Side-chain changes in a helical minibinder directed at a cyanobacterial PIN domain

The target is a PIN domain-containing protein from Cyanophyceae, modelled with the sequence: MLDTHTFIWYSEGLPNLPNPIRIAIEDADQAYVSIVSLWEIAIKVSLGKLALQADYTTLESGLLSARLTLLPISFDDTVGVISLPSHHRDPFDRILVAQAINLNCPLVSRDSILDAYPVQRSWV

The starting design is a minibinder of 74 residues: MSEKDRKALRRIFDDFQEEMKEAQAELRRILKEGDSEESRRKMKKLGRRMSRQMGRFIYRLERVAEQAEREAAQ

Structure prediction before any mutation:
Amino acid sequence: MLDTHTFIWYSEGLPNLPNPIRIAIEDADQAYVSIVSLWEIAIKVSLGKLALQADYTTLESGLLSARLTLLPISFDDTVGVISLPSHHRDPFDRILVAQAINLNCPLVSRDSILDAYPVQRSWV
Amino acid sequence: MSEKDRKALRRIFDDFQEEMKEAQAELRRILKEGDSEESRRKMKKLGRRMSRQMGRFIYRLERVAEQAEREAAQ
Repeated sequence: MLDTHTFIWYSEGLPNLPNPIRIAIEDADQAYVSIVSLWEIAIKVSLGKLALQADYTTLESGLLSARLTLLPISFDDTVGVISLPSHHRDPFDRILVAQAINLNCPLVSRDSILDAYPVQRSWV
Repeated sequence: MSEKDRKALRRIFDDFQEEMKEAQAELRRILKEGDSEESRRKMKKLGRRMSRQMGRFIYRLERVAEQAEREAAQ
């Protein structure tokens, strides 16, 4: 599962994404993006805190052509959030972590602060 | 977790999903209007509302978690 920044960097072809990570995403049988990442992007774009090369609707519609599977949030993901050991982290990160744990899949993220959670983080 | 707690979590989840679905639809509409001072003002207002909705979602979850912990300790 890609975190929000990894999804943006991958979709827009940005150099922030290391080539080994890009190749791993492209070669994976399944690469997931959470609906929560689309919500995070919508908020930050709306506040003027994030600028995309394309617009939000282009990024949203381009998921299939990028071979990314969009995951909905489930009720079980909501239950998972309340089981996490910390409550002072970014709310988007907490939801993404809960979802990755429930799916038993790695979370592709540069953010090493997420190692505080019982999630498998993947980066270089 | 009690049936009461599960019902509370379900309501919190359903409310949040509906709020975000409506917000995404509104963002798409604003983007179709083109770039203007009015559309930027609408965008900023939308972003602030969504940010509050996310914060309330997490707050409501934490309240349920705290109550469940107190009940389990009794």

The site is largely helical and hydrophobic. One part is built from target residues W39, A42, I43, V45, S46 and Y56, together with the acidic E60. Another comprises the loop residues I73 and S74 and the helix that bears F75, T78, V81 and I82, while P91, F92, R94 and I95 extend the surface. The binder lays two helices across this site, and each step makes a change to the best design so far. All structures and effects on binding described here come from computation rather than measurement.

1. The first change is R48->D, which reverses the charge of a residue on binder helix 2 that only grazes target L47. For this variant, predicted affinity stays level with that of the starting design. The aspartate is just as marginal a neighbour of L47, which suggests that charge matters little here, and R48 is retained.

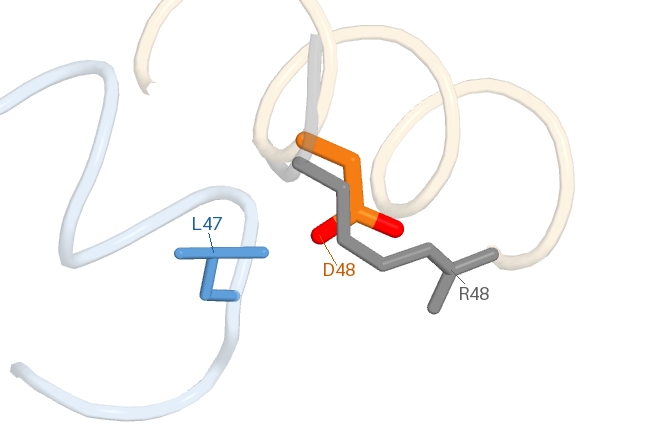
R48->D beside target L47, with the old side chain in gray, the new one in orange and the target in blue. Only one of the repeated predictions is pictured each time, with dashes for its possible hydrogen bonds; the text goes by what most predictions agree on, which may be fewer bonds.

2. E62->A removes a carboxylate on helix 2 that forms a salt bridge with target R94. Binding is predicted to be preserved. The alanine has no lasting contact with the target, so the bridge seems to add little, perhaps because water competes well for both charges. The change is not carried forward.

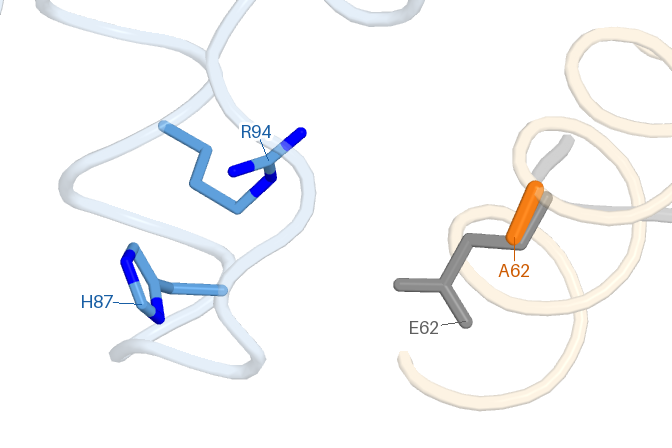
E62->A, shown with target H87 and R94.

3. On helix 1, R10->Y puts an aromatic ring in place of an arginine that rests against target F75. As modelled, it appears to leave binding unaffected. The tyrosine also lies on F75, where its ring apparently serves no better than the arginine's long side chain, and R10 stays.

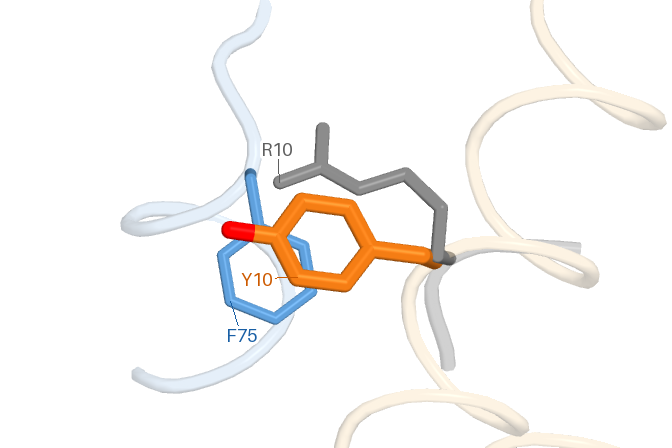
R10->Y next to target F75.

4. R6->E exchanges a basic residue for an acidic one near the start of helix 1, where the arginine brushes target F75. Introducing it produces no shift in computed binding. The glutamate sits more fully against F75, and binder M43 gains a contact with target V45, but these additions bring no evident benefit. The starting design stands.

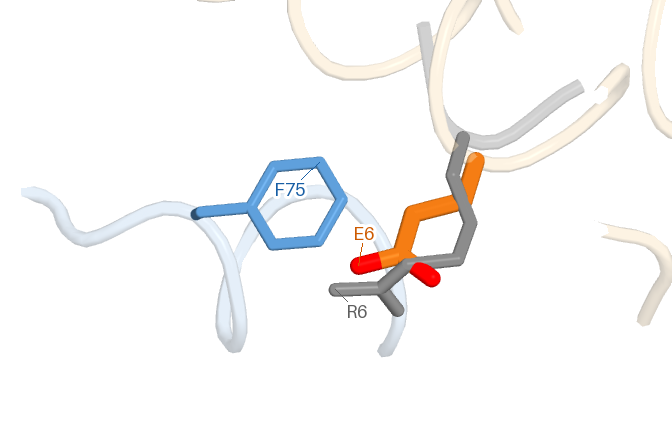
R6->E, drawn with target F75.

5. L27->F enlarges a hydrophobic residue on helix 1 that lies against target A42 and Y56. This variant is predicted to be a better binder than the best design so far, and it is carried forward. The phenylalanine keeps the same partners, so the likely explanation is fit: a broad, flat ring may fill the space between the small alanine and the tyrosine more completely than leucine does.

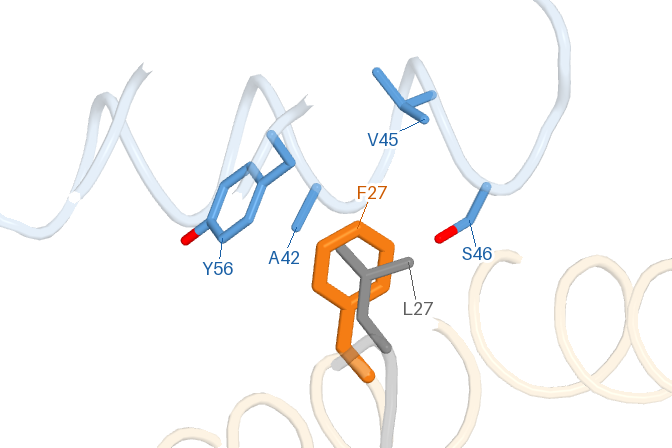
L27->F among target A42, V45, S46 and Y56.

6. L9->Q places a polar amide on helix 1 where leucine touches target F75 and I82. In the prediction, it is probably indistinguishable from the best design so far. Glutamine reaches both residues, possibly using its methylene groups while the amide stays solvated. L9 is kept.

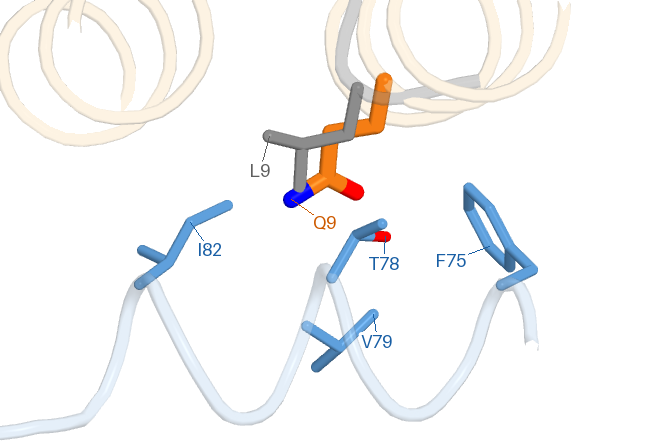
L9->Q with target F75, T78, V79 and I82.

7. F27->Y adds a hydroxyl to the binder ring that sits against target A42 and Y56. Predicted affinity falls relative to the best design so far, and F27 remains. The tyrosine keeps Y56 but loses A42. Although binder L31 now touches target T57, the hydrogen bond from binder Q24 to target W39 and the salt bridge from binder R28 to target E60 both disappear. The hydroxyl probably finds neither room nor a polar partner, and displaces this stretch of helix 1.

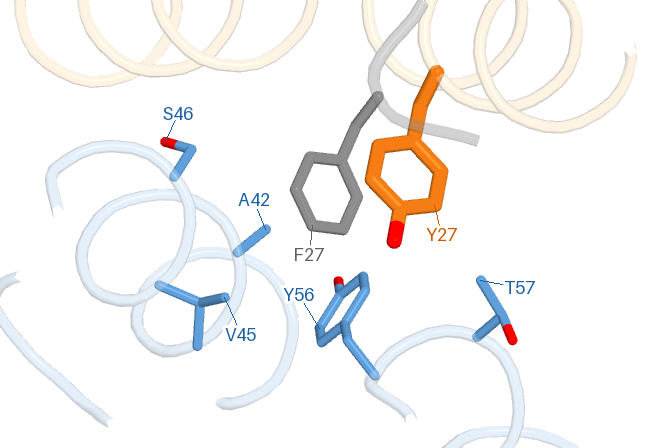
F27->Y among target A42, V45, S46, Y56 and T57.

8. M54->V shortens a residue on helix 2 that meets target P91, F92 and I95. Modelled binding is improved, and V54 joins F27 in the best design so far. Valine holds P91 and F92 but no longer reaches I95, so the contacts alone do not explain the gain. A compact side chain may seat more easily here, and it has less flexibility to lose on binding than methionine.

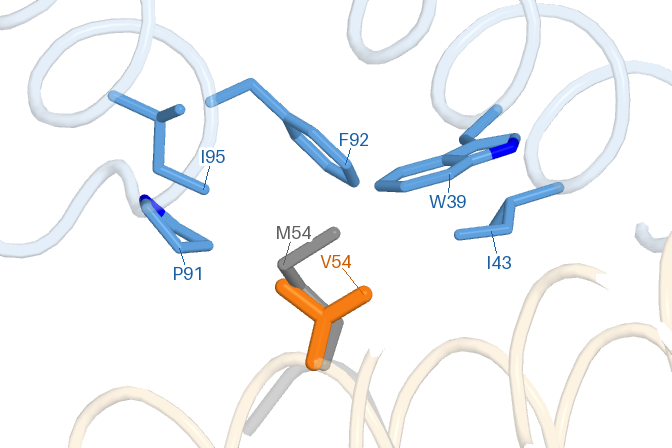
M54->V with target W39, I43, P91, F92 and I95.

9. F27->I substitutes a β-branched aliphatic side chain for the ring, which in the current design touches target A42, V45 and Y56. In the model it appears to impair binding, and it is discarded. Isoleucine retains only Y56. As with tyrosine, binder Q24 loses its hydrogen bond to target W39 and binder R28 its bridge to target E60, and binder Q17 also leaves target I73. New contacts from binder L31, M50 and F57 to target T57, W39 and I73, respectively, do not compensate. Since leucine reaches A42 and its isomer does not, shape seems to matter here beyond hydrophobicity.

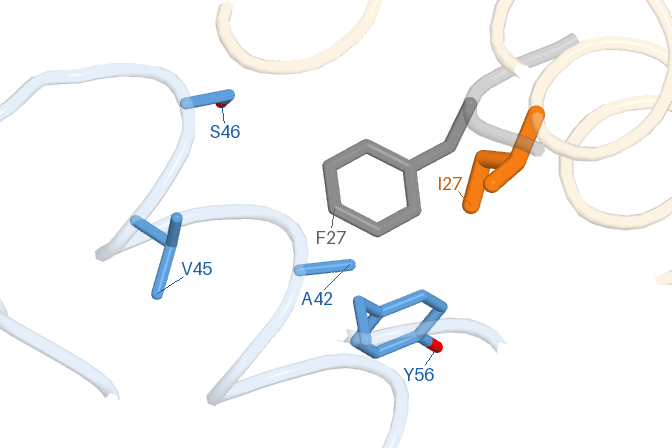
F27->I among target A42, V45, S46 and Y56.

10. E62->D trims a methylene from the binder's salt-bridge partner for target R94. Making this change yields no shift in predicted binding, and E62 stays. Aspartate still forms the bridge, but given the result with alanine, the position probably tolerates the change because little depends on that pairing.

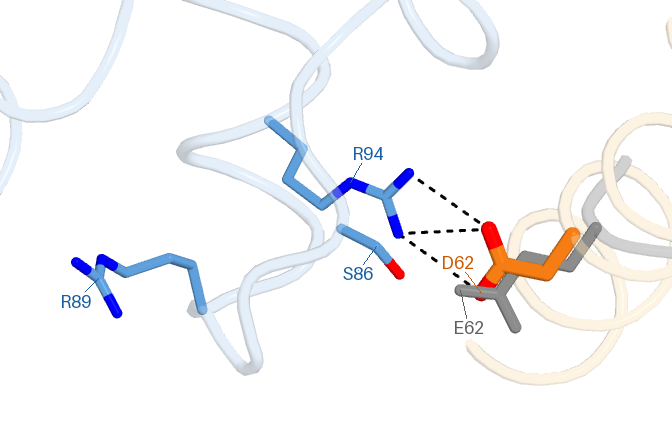
E62->D with target S86, R89 and R94.

11. R10->K conserves the positive charge of a binder residue lying on target F75. The variant is computed to be about as good a binder as the best design so far, and is not adopted. Lysine covers F75, as arginine and tyrosine do, suggesting that various long side chains can supply this contact.

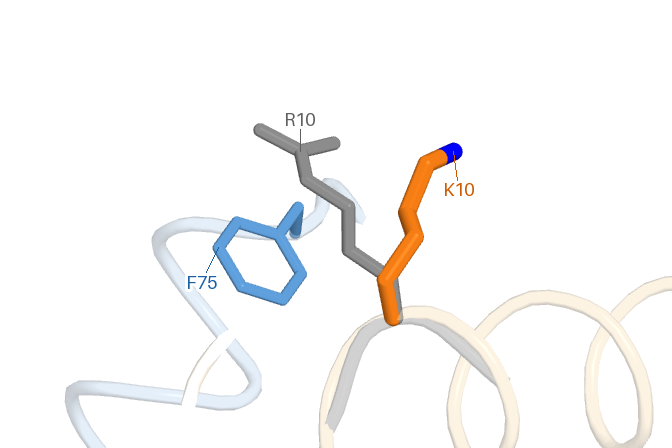
R10->K next to target F75.

12. R48->L puts a hydrophobic residue where the binder's arginine skims target L47. Modelling suggests binding that is probably indistinguishable from that of the best design so far. Leucine does settle against L47, but the contact may be too peripheral to matter, and R48 is kept.

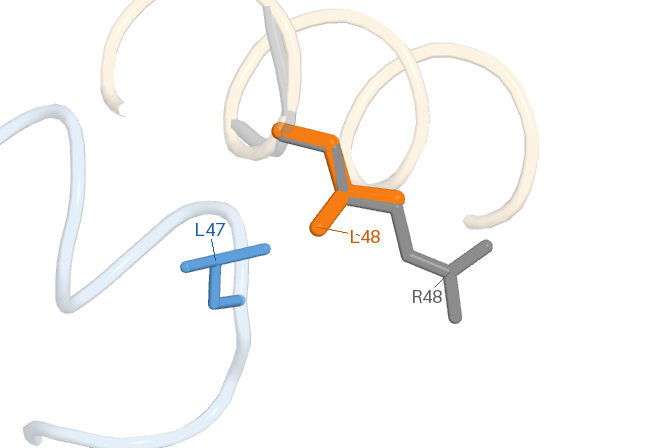
R48->L beside target L47.

13. R48->P replaces the same arginine, with its slight contact to target L47, by a residue that cannot donate a backbone hydrogen bond. Expected affinity stays level. Proline rests on L47, and binder Q24 gains a hydrogen bond to target E60. Proline usually strains a helix, so this tolerance should be generalized with caution. The change is left behind.

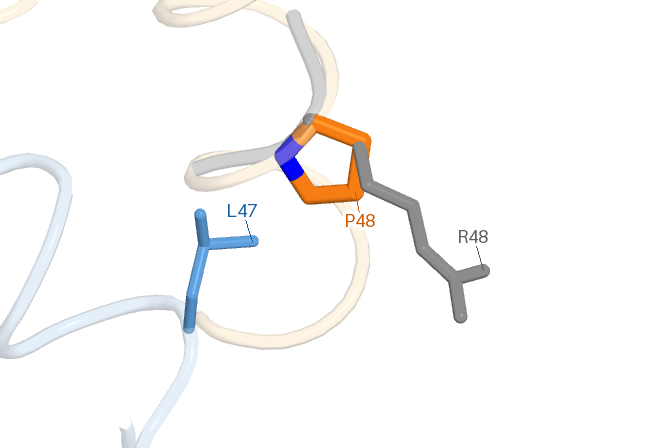
R48->P beside target L47.

14. R48->K exchanges one basic residue for another at this glancing contact with target L47. Binding is preserved in the prediction, and the arginine stays. Lysine scarcely reaches L47, and the similar results for acidic, basic, aliphatic and cyclic residues imply that position 48 contributes little.

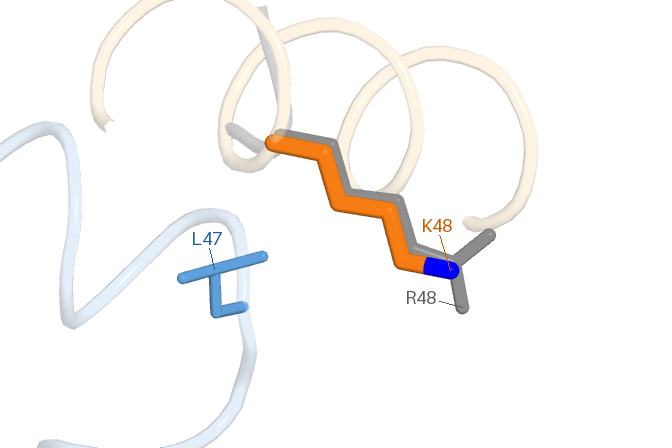
R48->K beside target L47.

15. F13->L removes an aromatic ring from helix 1 that contacts target I73, S74, F75 and T78. As modelled, the change appears to enhance binding, and it is carried forward. Leucine gives up F75 and keeps the others. Binder F16 takes over from Q17 against target I73, binder F27 reaches target S46, and binder Q24 forms a hydrogen bond to target E60. The smaller residue may let helix 1 settle more comfortably along the site. The new hydrogen bond is unlikely to be the whole reason, since it also appears in step 13 without benefit.

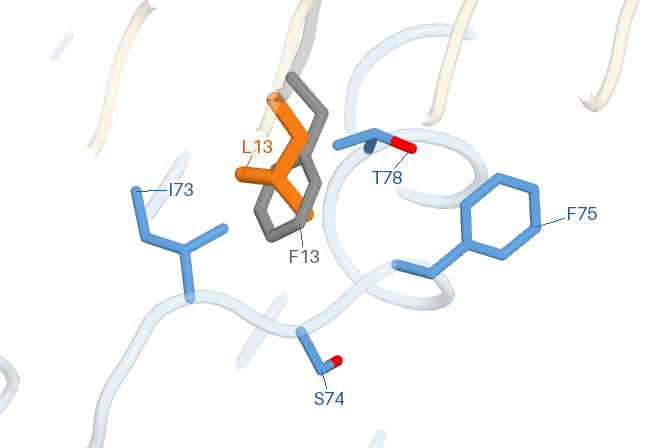
F13->L with target I73, S74, F75 and T78.

16. E19->D shortens an acidic residue on helix 1 that has no persistent contact with the target. Its introduction brings no shift in computed binding. Aspartate likewise stays clear of the target, which probably accounts for the result, and E19 is retained.

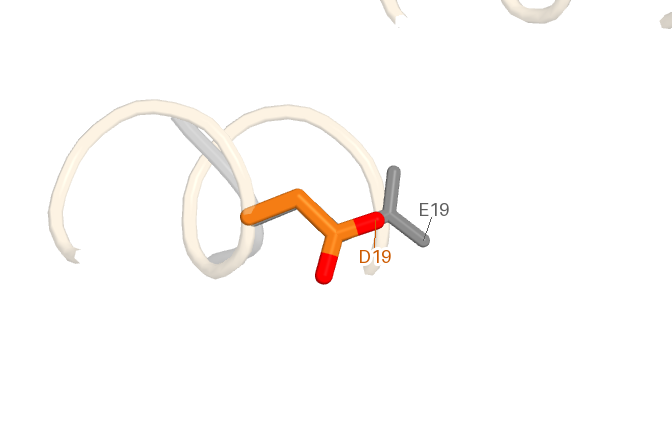
E19->D, with no target residue near enough to be drawn.

17. A65->G deletes a methyl group on helix 2 that rests against target I82. The variant is predicted to bind about as well as the best design so far. Glycine only grazes I82, and binder F57 loses its contact with target T78, so these contacts appear dispensable in this setting. A65 is kept.

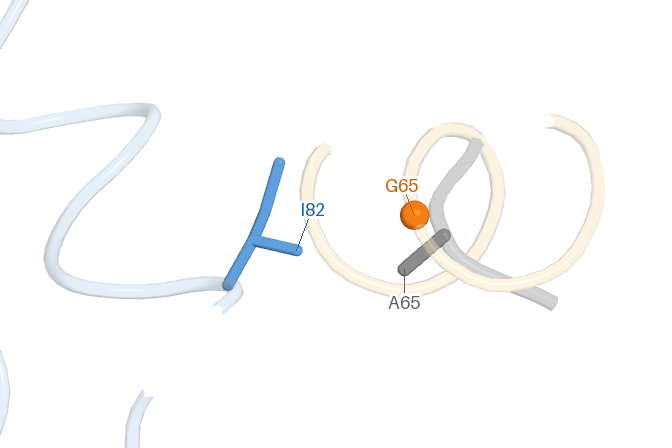
A65->G next to target I82.

The best design overall carries L27->F, M54->V and F13->L. It is predicted to bind far better than the starting design, through an interface that is modelled with confidence. Its sequence is: MSEKDRKALRRILDDFQEEMKEAQAEFRRILKEGDSEESRRKMKKLGRRMSRQVGRFIYRLERVAEQAEREAAQ

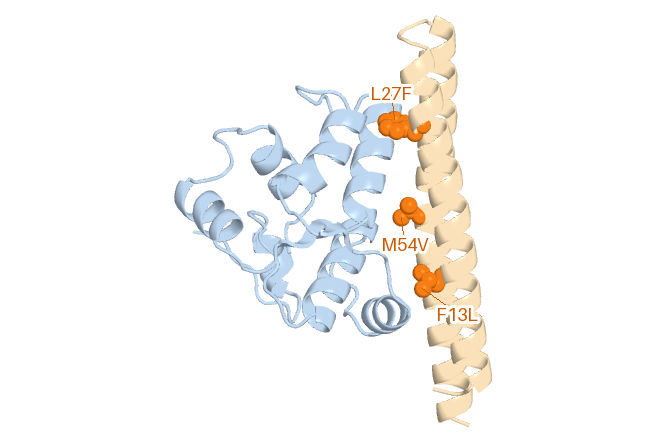
The final complex, with the target in pale blue, the binder in pale orange and the side chains changed by F13->L, L27->F and M54->V as orange spheres.

The predictions favor a binder whose hydrophobic side chains match the site in shape. At binder position 27 they prefer phenylalanine, set against target A42, V45, S46 and Y56. Elsewhere they prefer less bulk, with leucine at 13 against target I73, S74 and T78, and valine at 54 against target P91 and F92. Around these positions, binder F16 and M20 cover target W39, binder M50, F57, I58 and L61 form a hydrophobic face on helix 2, and binder Q24 and R28 supply polar links, although none of these residues is tested by substitution.

The choices to avoid are tyrosine and isoleucine at position 27, both of which lower predicted binding and lose the contact with target A42 along with the polar links to target W39 and E60. Binder positions 6, 9, 10, 19, 48, 62 and 65 accept the replacements tried with little computed effect, so the predictions favor refining the fit at positions 13, 27 and 54 over adjusting charge or adding contacts at the margins.